User: The target is a CsbD family protein from Paracoccus.
Target sequence: MEWDRVAKNWLKLREDIQDKWSELSDEEIDIVAGNRERLAGKLQEKYGWTREHAEGEVDRFLRMGGTHGPGGGPDD
Starting binder, a nanobody: QVQLVESGGGLVQAGGSLRLSCAASGRTFNIKSTAWFRQAPGKEREFVAAVNRRGNTNYADSVKGRFTISRDNAKNTVFLQMNSLKPEDTAVYYCAAILFLFASSDEDFYDYWGQGTQVTVSS

Modelled complex:
């Protein structure tokens, strides 16, 4: 999925976003407002990740949706 | 690596009922939403109904109250129960799937498509 498609549907994807990253509150999702760089920054803050790890999480979301666990298999 | 196969289409008289099935195979654990679309001759393909893994449903206004979409997680199968059928429901019905809980009515969201099953409603 392209980021432009995510950005255009940001609020409609709230459930998918929170299914992937349960630490993100409704307010934090609103602050991100479909901005990729802000999402990565918020993930760093909430999960204590490096920027590189947070960006990797965003890339997985684009490839695999909100899927956890086995979704990180051979496609990584 | 997801394959979708529709079944249950056929010929039925107006007022009748049909039940369509969409069977998924392959890497089905990634599928979060499944939808039905239909295309009548000479018309654009249109959204019919969708269901996600959490059971949330969405219906086109033209089928509300007549059609019911449901999901059987144990068999990776989604059904479309079509009641009170009208000649206007005549179309090829397509099953489609995507990796998001957001079950969009926009066909461009769906990554996986079946080959379609014909439904014909005679007057």
């Amino acid at each position: 999925m392209e980021w432009d498609r995510v950005a255009k549907n940001w609020l409609k994807l709230r459930e998918d976003i929170q299914d992937k990253w349960s630490e993100l509150s409704d307010e934090e999702i609103d602050i991100v407002a479909g901005n990729r760089e802000r999402l990565a920054g918020k993930l760093q803050e909430k999960y204590g990740w490096t920027r590189e790890h947070a960006e990797g999480e965003v890339d997985r979301f684009l490839r695999m949706g909100g899927t956890h666990g086995p979704g990180g298999g051979p496609d990584d | 690596q997801v394959q979708l196969v529709e079944s249950g289409g056929g010929l039925v008289q107006a007022g009748g009922s049909l039940r369509l099935s969409c069977a998924a195979s392959g890497r089905t654990f990634n599928i979060k939403s499944t939808a039905w679309f239909r295309q009548a001759p000479g018309k654009e393909r249109e959204f019919v109904a969708a269901v996600n893994r959490r059971g949330n449903t969405n219906y086109a206004d033209s089928v509300k109250g007549r059609f019911t979409i449901s999901r059987d997680n144990a068999k990776n199968t989604v059904f479309l129960q079509m009641n009170s059928l009208k000649p206007e429901d005549t179309a090829v019905y397509y099953c489609a799937a995507i990796l998001f809980l957001f079950a969009s009515s926009d066909e461009d969201f769906y990554d996986y498509w079946g080959q379609g099953t014909q439904v014909t409603v005679s007057s």
The structures here are computed, and every verdict on binding comes from a predicted interface score, not from a measurement. Residues are counted straight along each chain, not by an antibody numbering scheme. First mutation: Arg54 to Gly, in CDR2 of the binder. What does it do to the interaction with the target?

Reply: It is predicted to loosen the interaction, so the starting design remains the running best. In that design, binder Arg54 forms salt bridges with Glu15 and Asp19 of the target. Glycine has no side chain and no charge to offer those two acids, which probably accounts for the loss. The variant's own pose is too uncertain to read new contacts from.

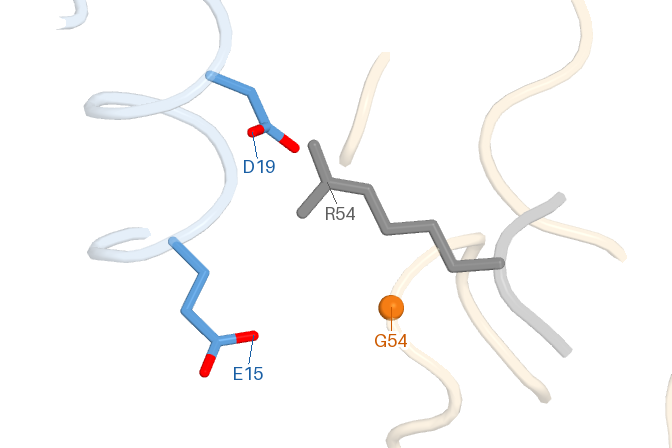
Close-up of Arg54 to Gly, with the old side chain in gray, the new residue in orange and target residues Glu15 and Asp19 in blue. Dashes in these pictures mark polar contacts in a single prediction; some don't hold up in repeat predictions, and the text doesn't count them.

User: Next, Lys32 to Ser in CDR1. Is binding to the target preserved in this variant?

Reply: No, the prediction is that it's reduced, and the starting design stays the running best. Lys32 makes a salt bridge with the target's Asp19. Serine is shorter and uncharged, so it cannot replace that attraction, a likely reason for the drop. Again the modelled pose is not firm enough to say what Ser32 does instead.

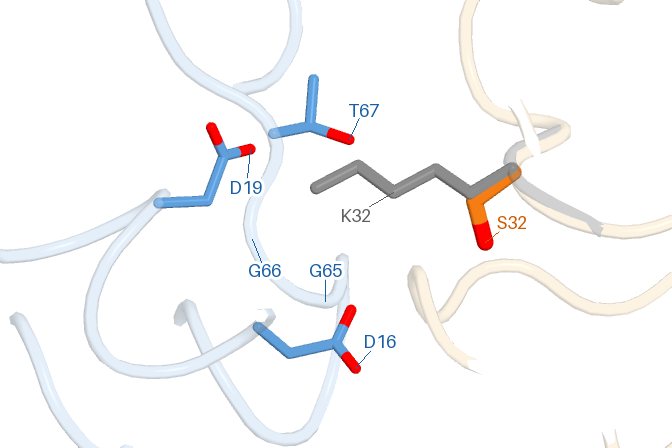
Close-up of Lys32 to Ser, the variant laid onto the earlier design's pose, with target residues Asp16, Asp19, Gly65, Gly66 and Thr67.

User: Now CDR3: Leu99 to Gly. Is this variant expected to keep, gain or lose binding?

Reply: It is expected to gain binding, and it becomes the running best, so Gly99 is carried forward. Leu99 rests its side chain against the target's Met64. Gly99 gives that up, and its backbone hydrogen-bonds with the backbone of Gly66. The pose shifts as well: binder Arg27 now contacts Asp76 and forms a salt bridge with it, while Phe109 no longer lies against Arg5. A plausible reading is that a residue without a side chain lets the two backbones meet here.

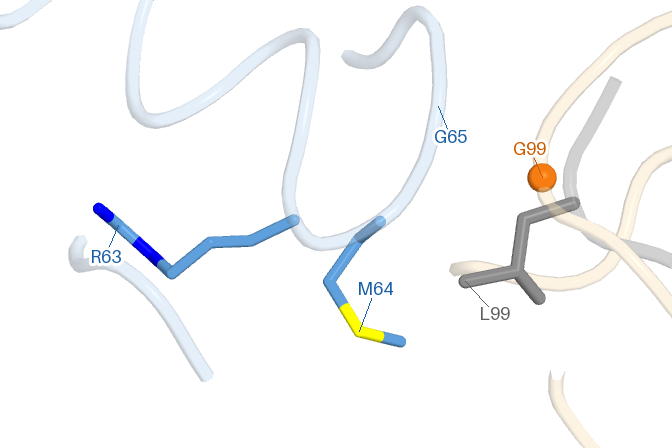
Close-up of Leu99 to Gly, with target residues Arg63, Met64 and Gly65.

User: Onto that, a double variant in CDR3: Leu101 to Tyr with Phe109 to Ile. Is the pair tolerated without loss of affinity?

Reply: No, some affinity is predicted to be lost, and the Gly99 design stays the running best. Leu101 sits against Glu15 and Asp16 of the target, and its backbone hydrogen-bonds to Asp16. Phe109 covers Met1, and its backbone hydrogen-bonds to Arg5. Tyrosine is bulkier than leucine and isoleucine lacks phenylalanine's ring, so either swap could disturb the fit. The two were made together and the new pose is unreliable, so the blame can't be assigned.

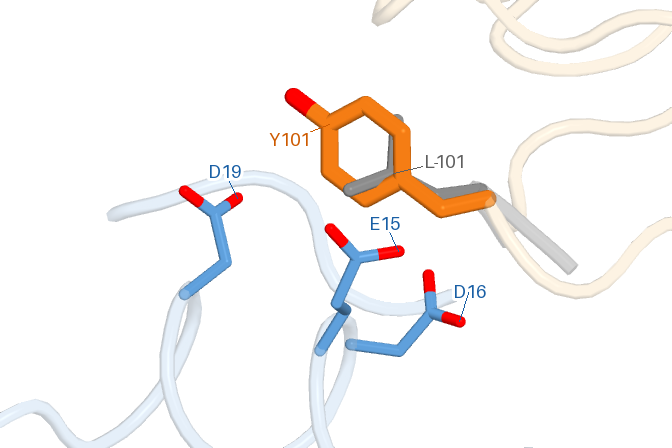
Close-up of Leu101 to Tyr, with target residues Glu15, Asp16 and Asp19.

User: Three mutations at once: Arg27 to Pro and Lys32 to Leu in CDR1, and Asp111 to Leu in CDR3. Is that bad news for binding?

Reply: It's neutral news: predicted binding is about the same, and the running best is unchanged. That is surprising, because three salt bridges go: Arg27 with Asp76, Lys32 with Asp19, and Asp111 with Arg5. Lys32 also gives up a hydrogen bond to the backbone of Gly66. In return, Leu32 grazes Asp16, Leu111 lightly meets Arg5, Gly65 and Gly66, and Gly99 gains a backbone hydrogen bond with Gly65. These gains may offset the losses, but the contacts don't prove it.

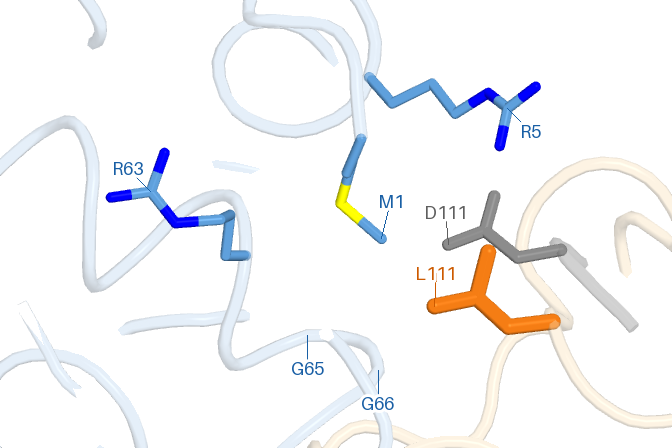
Close-up of Asp111 to Leu, with target residues Met1, Arg5, Arg63, Gly65 and Gly66.

User: Another CDR3 triple: Gly99 to Arg, Leu101 to Lys and Phe102 to Leu. In which direction does it push binding?

Reply: Sharply downward, according to the prediction, so the running best stays. Before the change, Gly99 shares a backbone hydrogen bond with Gly66, Leu101 lies against Glu15 and Asp16, and Phe102 covers Asn9, Lys12 and Leu13. The backbones of Leu101 and Phe102 both hydrogen-bond to Asp16. The large arginine side chain at 99 is one suspect, but the trial can't separate the three mutations, and no trustworthy new pose shows what replaces the old contacts.

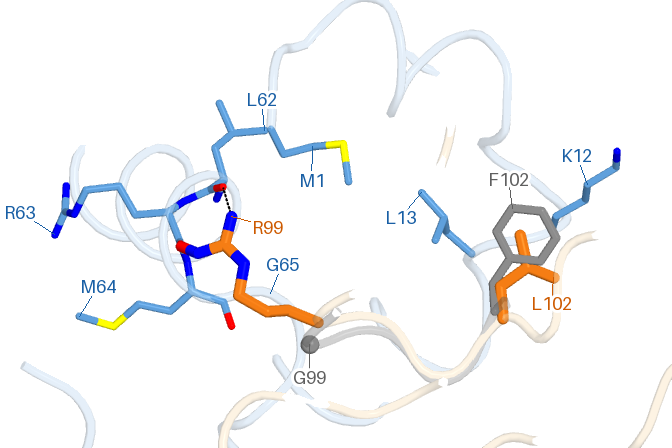
Close-up of Gly99 to Arg and Phe102 to Leu, with target residues Met1, Lys12, Leu13, Leu62, Arg63, Met64 and Gly65.

User: What do Gly99 to Glu and Tyr110 to Pro, both in CDR3, do together to the interaction?

Reply: They are predicted to loosen it greatly, and the running best is kept. Gly99 contributes its backbone hydrogen bond with Gly66, whereas Tyr110 only brushes Arg5. Glutamate puts a sizeable charged side chain where there was none, and proline stiffens the chain at 110. Either could be harmful; the pair doesn't say which, and the resulting pose can't be trusted in detail.

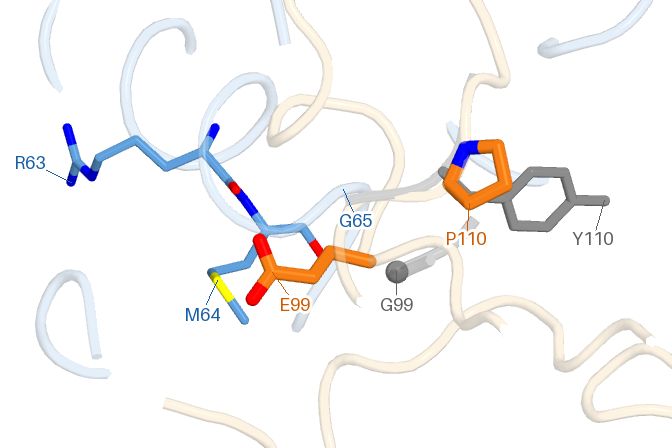
Close-up of Gly99 to Glu and Tyr110 to Pro, the variant laid onto the earlier design's pose, with target residues Arg63, Met64 and Gly65.

User: Then Lys32 to Glu, Gly99 to Asp and Asp108 to Glu. Is binding preserved?

Reply: No, it is predicted to be far weaker, and the running best does not change. Lys32 has a salt bridge with Asp19 and a hydrogen bond to the backbone of Gly66. Gly99 has its backbone bond with Gly66, and Asp108 has only a light touch on Arg5. Reversing the charge at 32 would set a glutamate near the target's acidic Asp19, where like charges repel. That is a reasonable suspicion, not a proven cause, since three mutations came together and the pose is unclear.

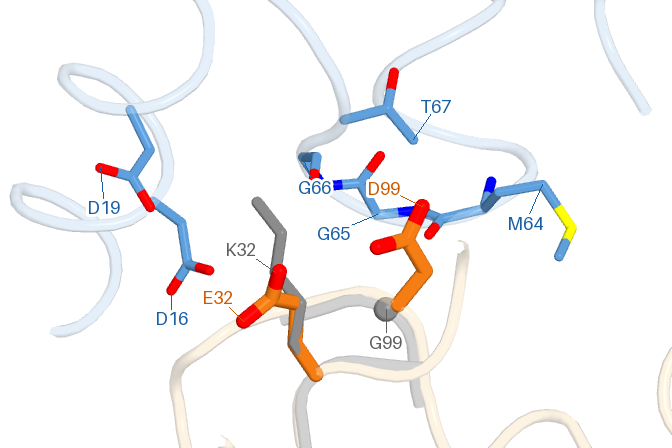
Close-up of Gly99 to Asp and Lys32 to Glu, the variant laid onto the earlier design's pose, with target residues Asp16, Asp19, Met64, Gly65, Gly66 and Thr67.

User: Two tyrosines in CDR3: Asp108 to Tyr and Phe109 to Tyr. Should this variant keep, gain or lose binding?

Reply: It will likely gain binding, by the prediction, and both tyrosines join Gly99 in the new running best. Tyr108 meets Arg5 as lightly as Asp108 did. Tyr109 keeps the backbone hydrogen bond to Arg5 but moves its side-chain contact from Met1 to Asn9. Tyrosine's hydroxyl makes it more at home beside a polar asparagine than phenylalanine would be, which may help. Arg27 loses its contact and salt bridge with Asp76, so the contact list alone doesn't fully explain the gain.

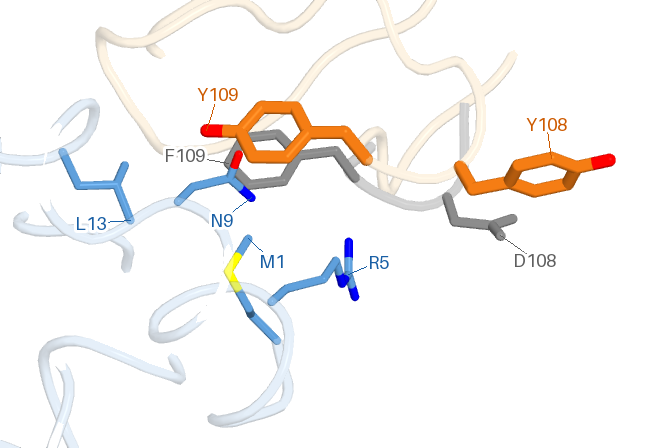
Close-up of Phe109 to Tyr and Asp108 to Tyr, with target residues Met1, Arg5, Asn9 and Leu13.

User: Is Ser104 to Thr, a small change in CDR3, tolerated without loss of affinity?

Reply: No, affinity is predicted to fall, and the running best stands. Neither Ser104 nor Thr104 holds a steady contact with the target, so any effect is indirect. The pose shifts: Phe100 reaches Met64, Tyr109 reaches Met1 and Asp111 reaches Gly65. Against that, Ile98 leaves Met1, and Tyr109 loses both its backbone hydrogen bond to Arg5 and its contact with Asn9. This mixture of gains and losses doesn't settle why the variant ranks lower.

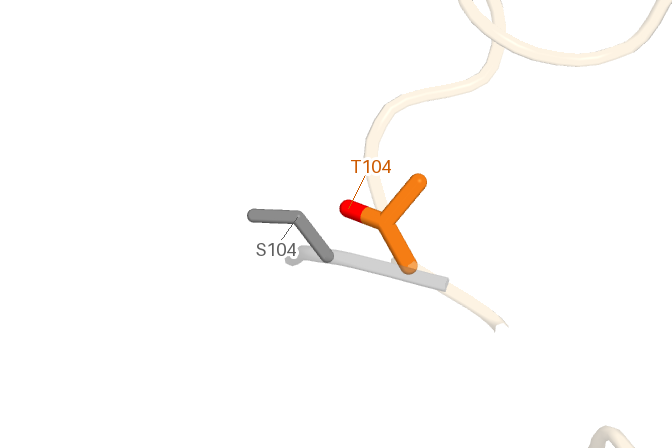
Close-up of Ser104 to Thr, where no target residue is close enough to be drawn.

User: Phe102 to Gly removes a whole aromatic side chain from CDR3. Bad news for binding?

Reply: Neutral news, by the prediction: binding is about the same, so the mutation is not carried forward. Phe102 covers Asn9, Lys12 and Leu13, and Gly102 cannot. But the hydrogen bond to Asp16 comes from the backbone at 102, and it survives. Nearby residues also step in: Ser104 hydrogen-bonds to Asn9 and touches Lys12, and Tyr109 reaches Leu13. Those replacements probably make up for the missing ring.

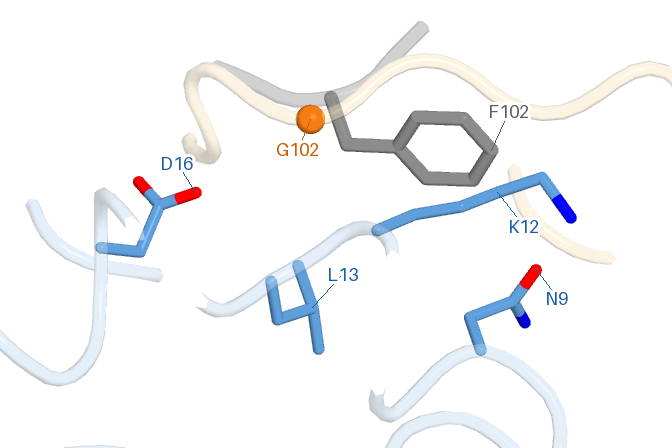
Close-up of Phe102 to Gly, with target residues Asn9, Lys12, Leu13 and Asp16.

User: In which direction does this triple push binding: Arg53 to Asn in CDR2, with Gly99 to Gln and Phe102 to Arg in CDR3?

Reply: Strongly downward, the prediction says, and the running best remains. Arg53 has no steady contact to lose, and Gly99 now makes only light contact with Met64 and Gly65. Phe102 has more at stake: its side chain covers Asn9, Lys12 and Leu13, and its backbone bonds to Asp16. An arginine there would bring positive charge close to Lys12, a possible source of repulsion. The mutations aren't separated, however, and the new pose is too doubtful to check.

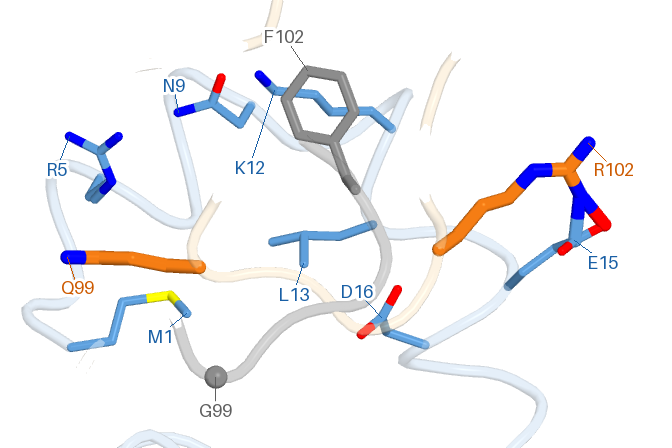
Close-up of Phe102 to Arg and Gly99 to Gln, with target residues Met1, Arg5, Asn9, Lys12, Leu13, Glu15 and Asp16.

User: What about Asn58 to Glu in CDR2 with Ala103 to Leu in CDR3?

Reply: Together they are predicted to loosen the interaction, and the running best is unchanged. None of the residues involved, old or new, has a steady contact with the target. The pose shifts, and Ile98 loses Met1 while Tyr109 loses Asn9. Those losses go along with the weaker prediction, but nothing shows which mutation brings them about.

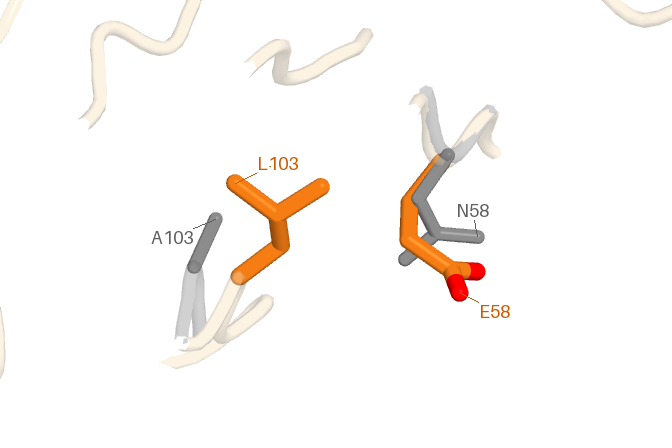
Close-up of Asn58 to Glu and Ala103 to Leu, the old binder laid onto the new pose, where no target residue is close enough to be drawn.

User: Ile98 to Ser, alone, in CDR3. Is binding preserved?

Reply: No, it is predicted to be greatly reduced, and the running best holds. Ile98 sets its greasy side chain against the target's Met1. Serine is smaller and polar, so it has less to offer that methionine, which may explain the fall in this background. The variant's pose is too uncertain to show more.

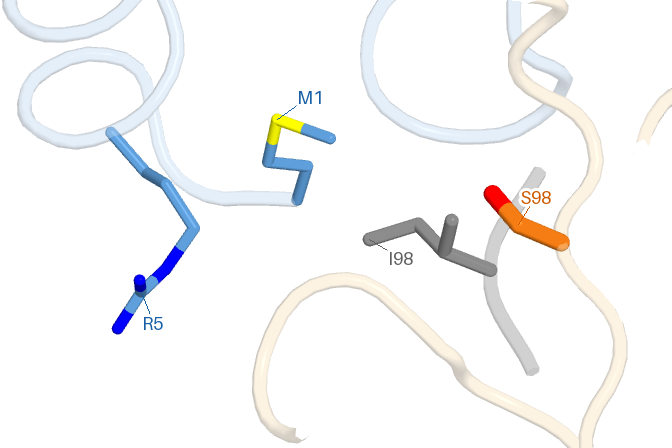
Close-up of Ile98 to Ser, with target residues Met1 and Arg5.

User: Take Ile98 to Ser again, now with Ser104 to Thr and Asp111 to Gln. Is this variant expected to keep, gain or lose binding?

Reply: It is expected to gain binding, and all three mutations enter the new running best. Ser98 only skims Met64, Thr104 still has no steady contact, and Gln111 swaps a salt bridge with Arg5 for light contacts with Arg63, Met64, Gly65 and Gly66. In the shifted pose, Asp106 forms a salt bridge with Arg5, Tyr108 lies against Arg5 and Tyr109 against Met1. Tyr109 loses its backbone bond to Arg5 and its contact with Asn9. Asp106 probably makes up for the charge lost at 111. Ser98 and Thr104 each ranked lower alone, so the gain belongs to the set, and Gln111 has not been tested by itself.

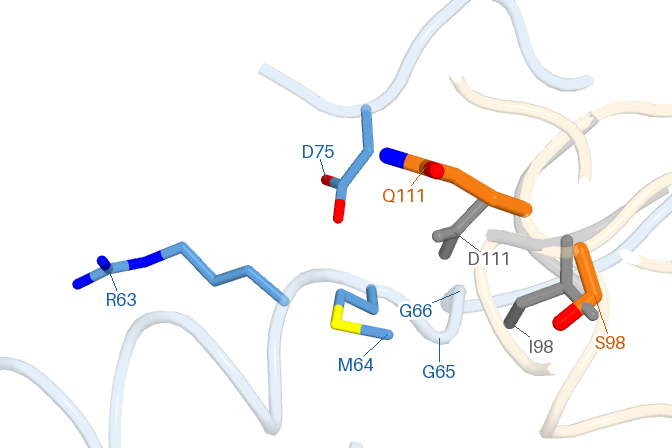
Close-up of Asp111 to Gln and Ile98 to Ser, the old binder laid onto the new pose, with target residues Arg63, Met64, Gly65, Gly66 and Asp75.

User: On this new background, is Phe102 to Gly tolerated?

Reply: No, a large loss of affinity is predicted this time, and the running best stays. The starting contacts are the same as before: the side chain on Asn9, Lys12 and Leu13, and the backbone bond to Asp16. Losing the aromatic surface is the likely cost. The earlier variant had neighbours covering for it, but here no dependable pose shows whether any do.

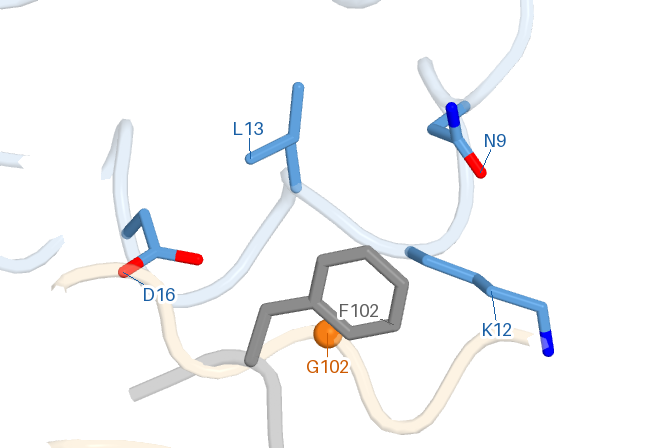
Close-up of Phe102 to Gly on the newer background, with target residues Asn9, Lys12, Leu13 and Asp16.

User: And Ala103 to Leu, this time without the change at Asn58. Bad news?

Reply: Good news: predicted binding rises, and Leu103 enters the running best. Neither alanine nor leucine at 103 has a steady contact with the target. The pose shifts, but the contacts don't explain the improvement. Leu103 was part of a weaker pair earlier, but both its partner and the background were different, so the two results don't contradict each other.

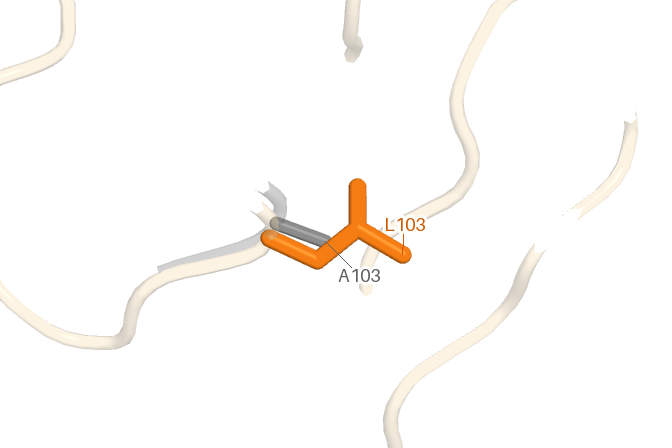
Close-up of Ala103 to Leu, where no target residue is close enough to be drawn.

User: In which direction do Asn30 to Ser in CDR1, Asn56 to Ser in CDR2 and Phe102 to Gly push binding together?

Reply: Nowhere much; it is predicted to stay about the same, so none is carried forward. Ser30 gains a faint contact with Met64, and position 56 has no steady contact before or after. Gly102 drops the side-chain contacts with Asn9, Lys12 and Leu13 but keeps the backbone bond to Asp16. Thr104 picks up a hydrogen bond and side-chain contact with Asn9, and Gly99 trades its backbone bond with Met64 for one with Gly65. Lys32 loses its salt bridge with Asp19, and Leu101 leaves Glu15. Gains and losses may roughly cancel.

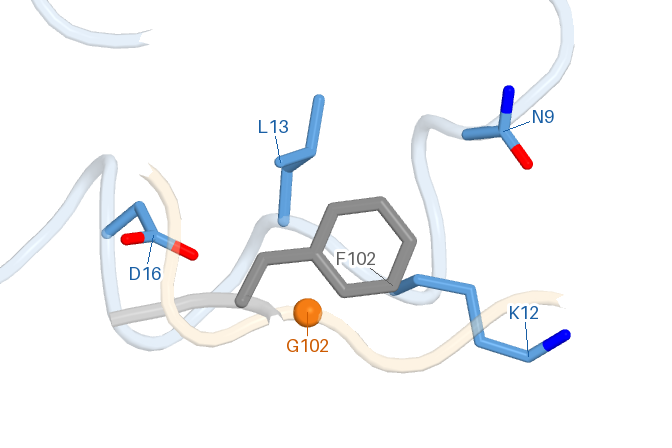
Close-up of Phe102 to Gly in the triple variant, with target residues Asn9, Lys12, Leu13 and Asp16.

User: Gly99 to Glu, now on its own. What does it do to the interaction?

Reply: It is predicted to loosen it greatly, and the running best stays. Gly99's backbone bond with Met64 disappears, and Glu99 merely grazes Asp16 and Met64. Tyr108 gains Met1 but loses His68, and Tyr109 loses its contact with Arg5. A bulky, negative side chain near the acidic Asp16 is a poor match, which probably contributes. With no other mutation present, the loss can be assigned to this one.

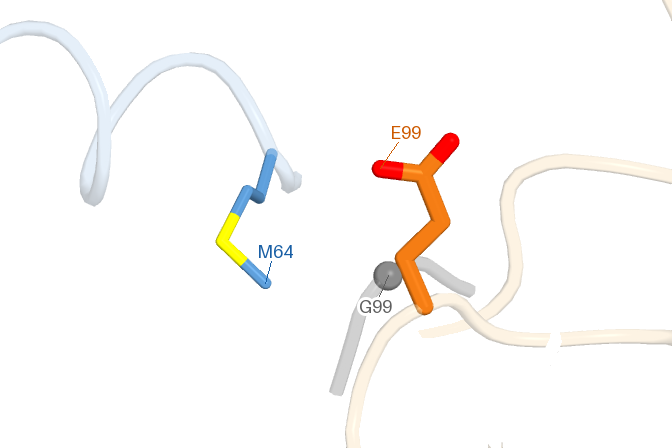
Close-up of Gly99 to Glu, with target residue Met64.

User: Which design stands at the end, and how does it compare with the start?

Reply: The best design carries Ser98, Gly99, Leu103, Thr104, Tyr108, Tyr109 and Gln111. It is predicted to bind far better than the starting nanobody, with moderate confidence in the modelled interface.
Final binder: QVQLVESGGGLVQAGGSLRLSCAASGRTFNIKSTAWFRQAPGKEREFVAAVNRRGNTNYADSVKGRFTISRDNAKNTVFLQMNSLKPEDTAVYYCAASGFLFLTSDEYYYQYWGQGTQVTVSS

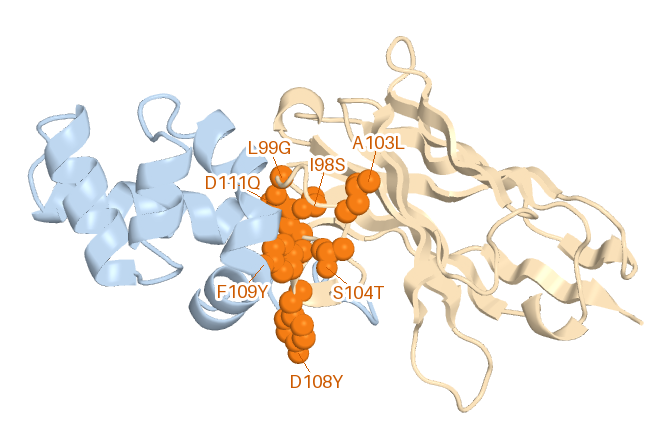
The whole final complex, with the target in pale blue, the binder in pale orange, and the side chains that differ from the start as orange spheres.

User: So what does this target want from a binder?

Reply: The predictions favor positive charge facing the acidic stretch of Glu15, Asp16 and Asp19. Arg54 bridges Glu15 and Asp19, and its one replacement, glycine, ranks lower. Lys32 bridges Asp19; serine is worse there, and glutamate appears in a much worse triple. Yet a triple with leucine holds level, so Lys32 looks helpful, not essential.

CDR3 carries most of the interface. Position 99 wants glycine: it beats leucine, glutamate alone is strongly unfavorable, and arginine, aspartate and glutamine all occur in much weaker combinations. Leu101 and Phe102 bring greasy side chains and backbone bonds to Asp16. Both replacements of Leu101 came in weaker combinations, so its case is suggestive. Phe102 is the safer choice, since glycine is neutral in two settings and very costly in another. Phe100 spans Met1, Leu13, Asp16, Phe61, Met64 and Gly65, but it was never varied.

Around Arg5, the favored pattern is an acid plus aromatics: Asp106 for the salt bridge, with Tyr108 and Tyr109 beside it. The tyrosines were tested only as a pair, and Asp106 not at all. Positions 98, 103, 104 and 111 depend on their surroundings, so they are best judged in the background where they will be used.

What to avoid is clearest at 99: any bulky side chain, above all a negative one. Negative charge at 32 and positive charge at 102, near Lys12, are also poor bets, though each was seen only in combination.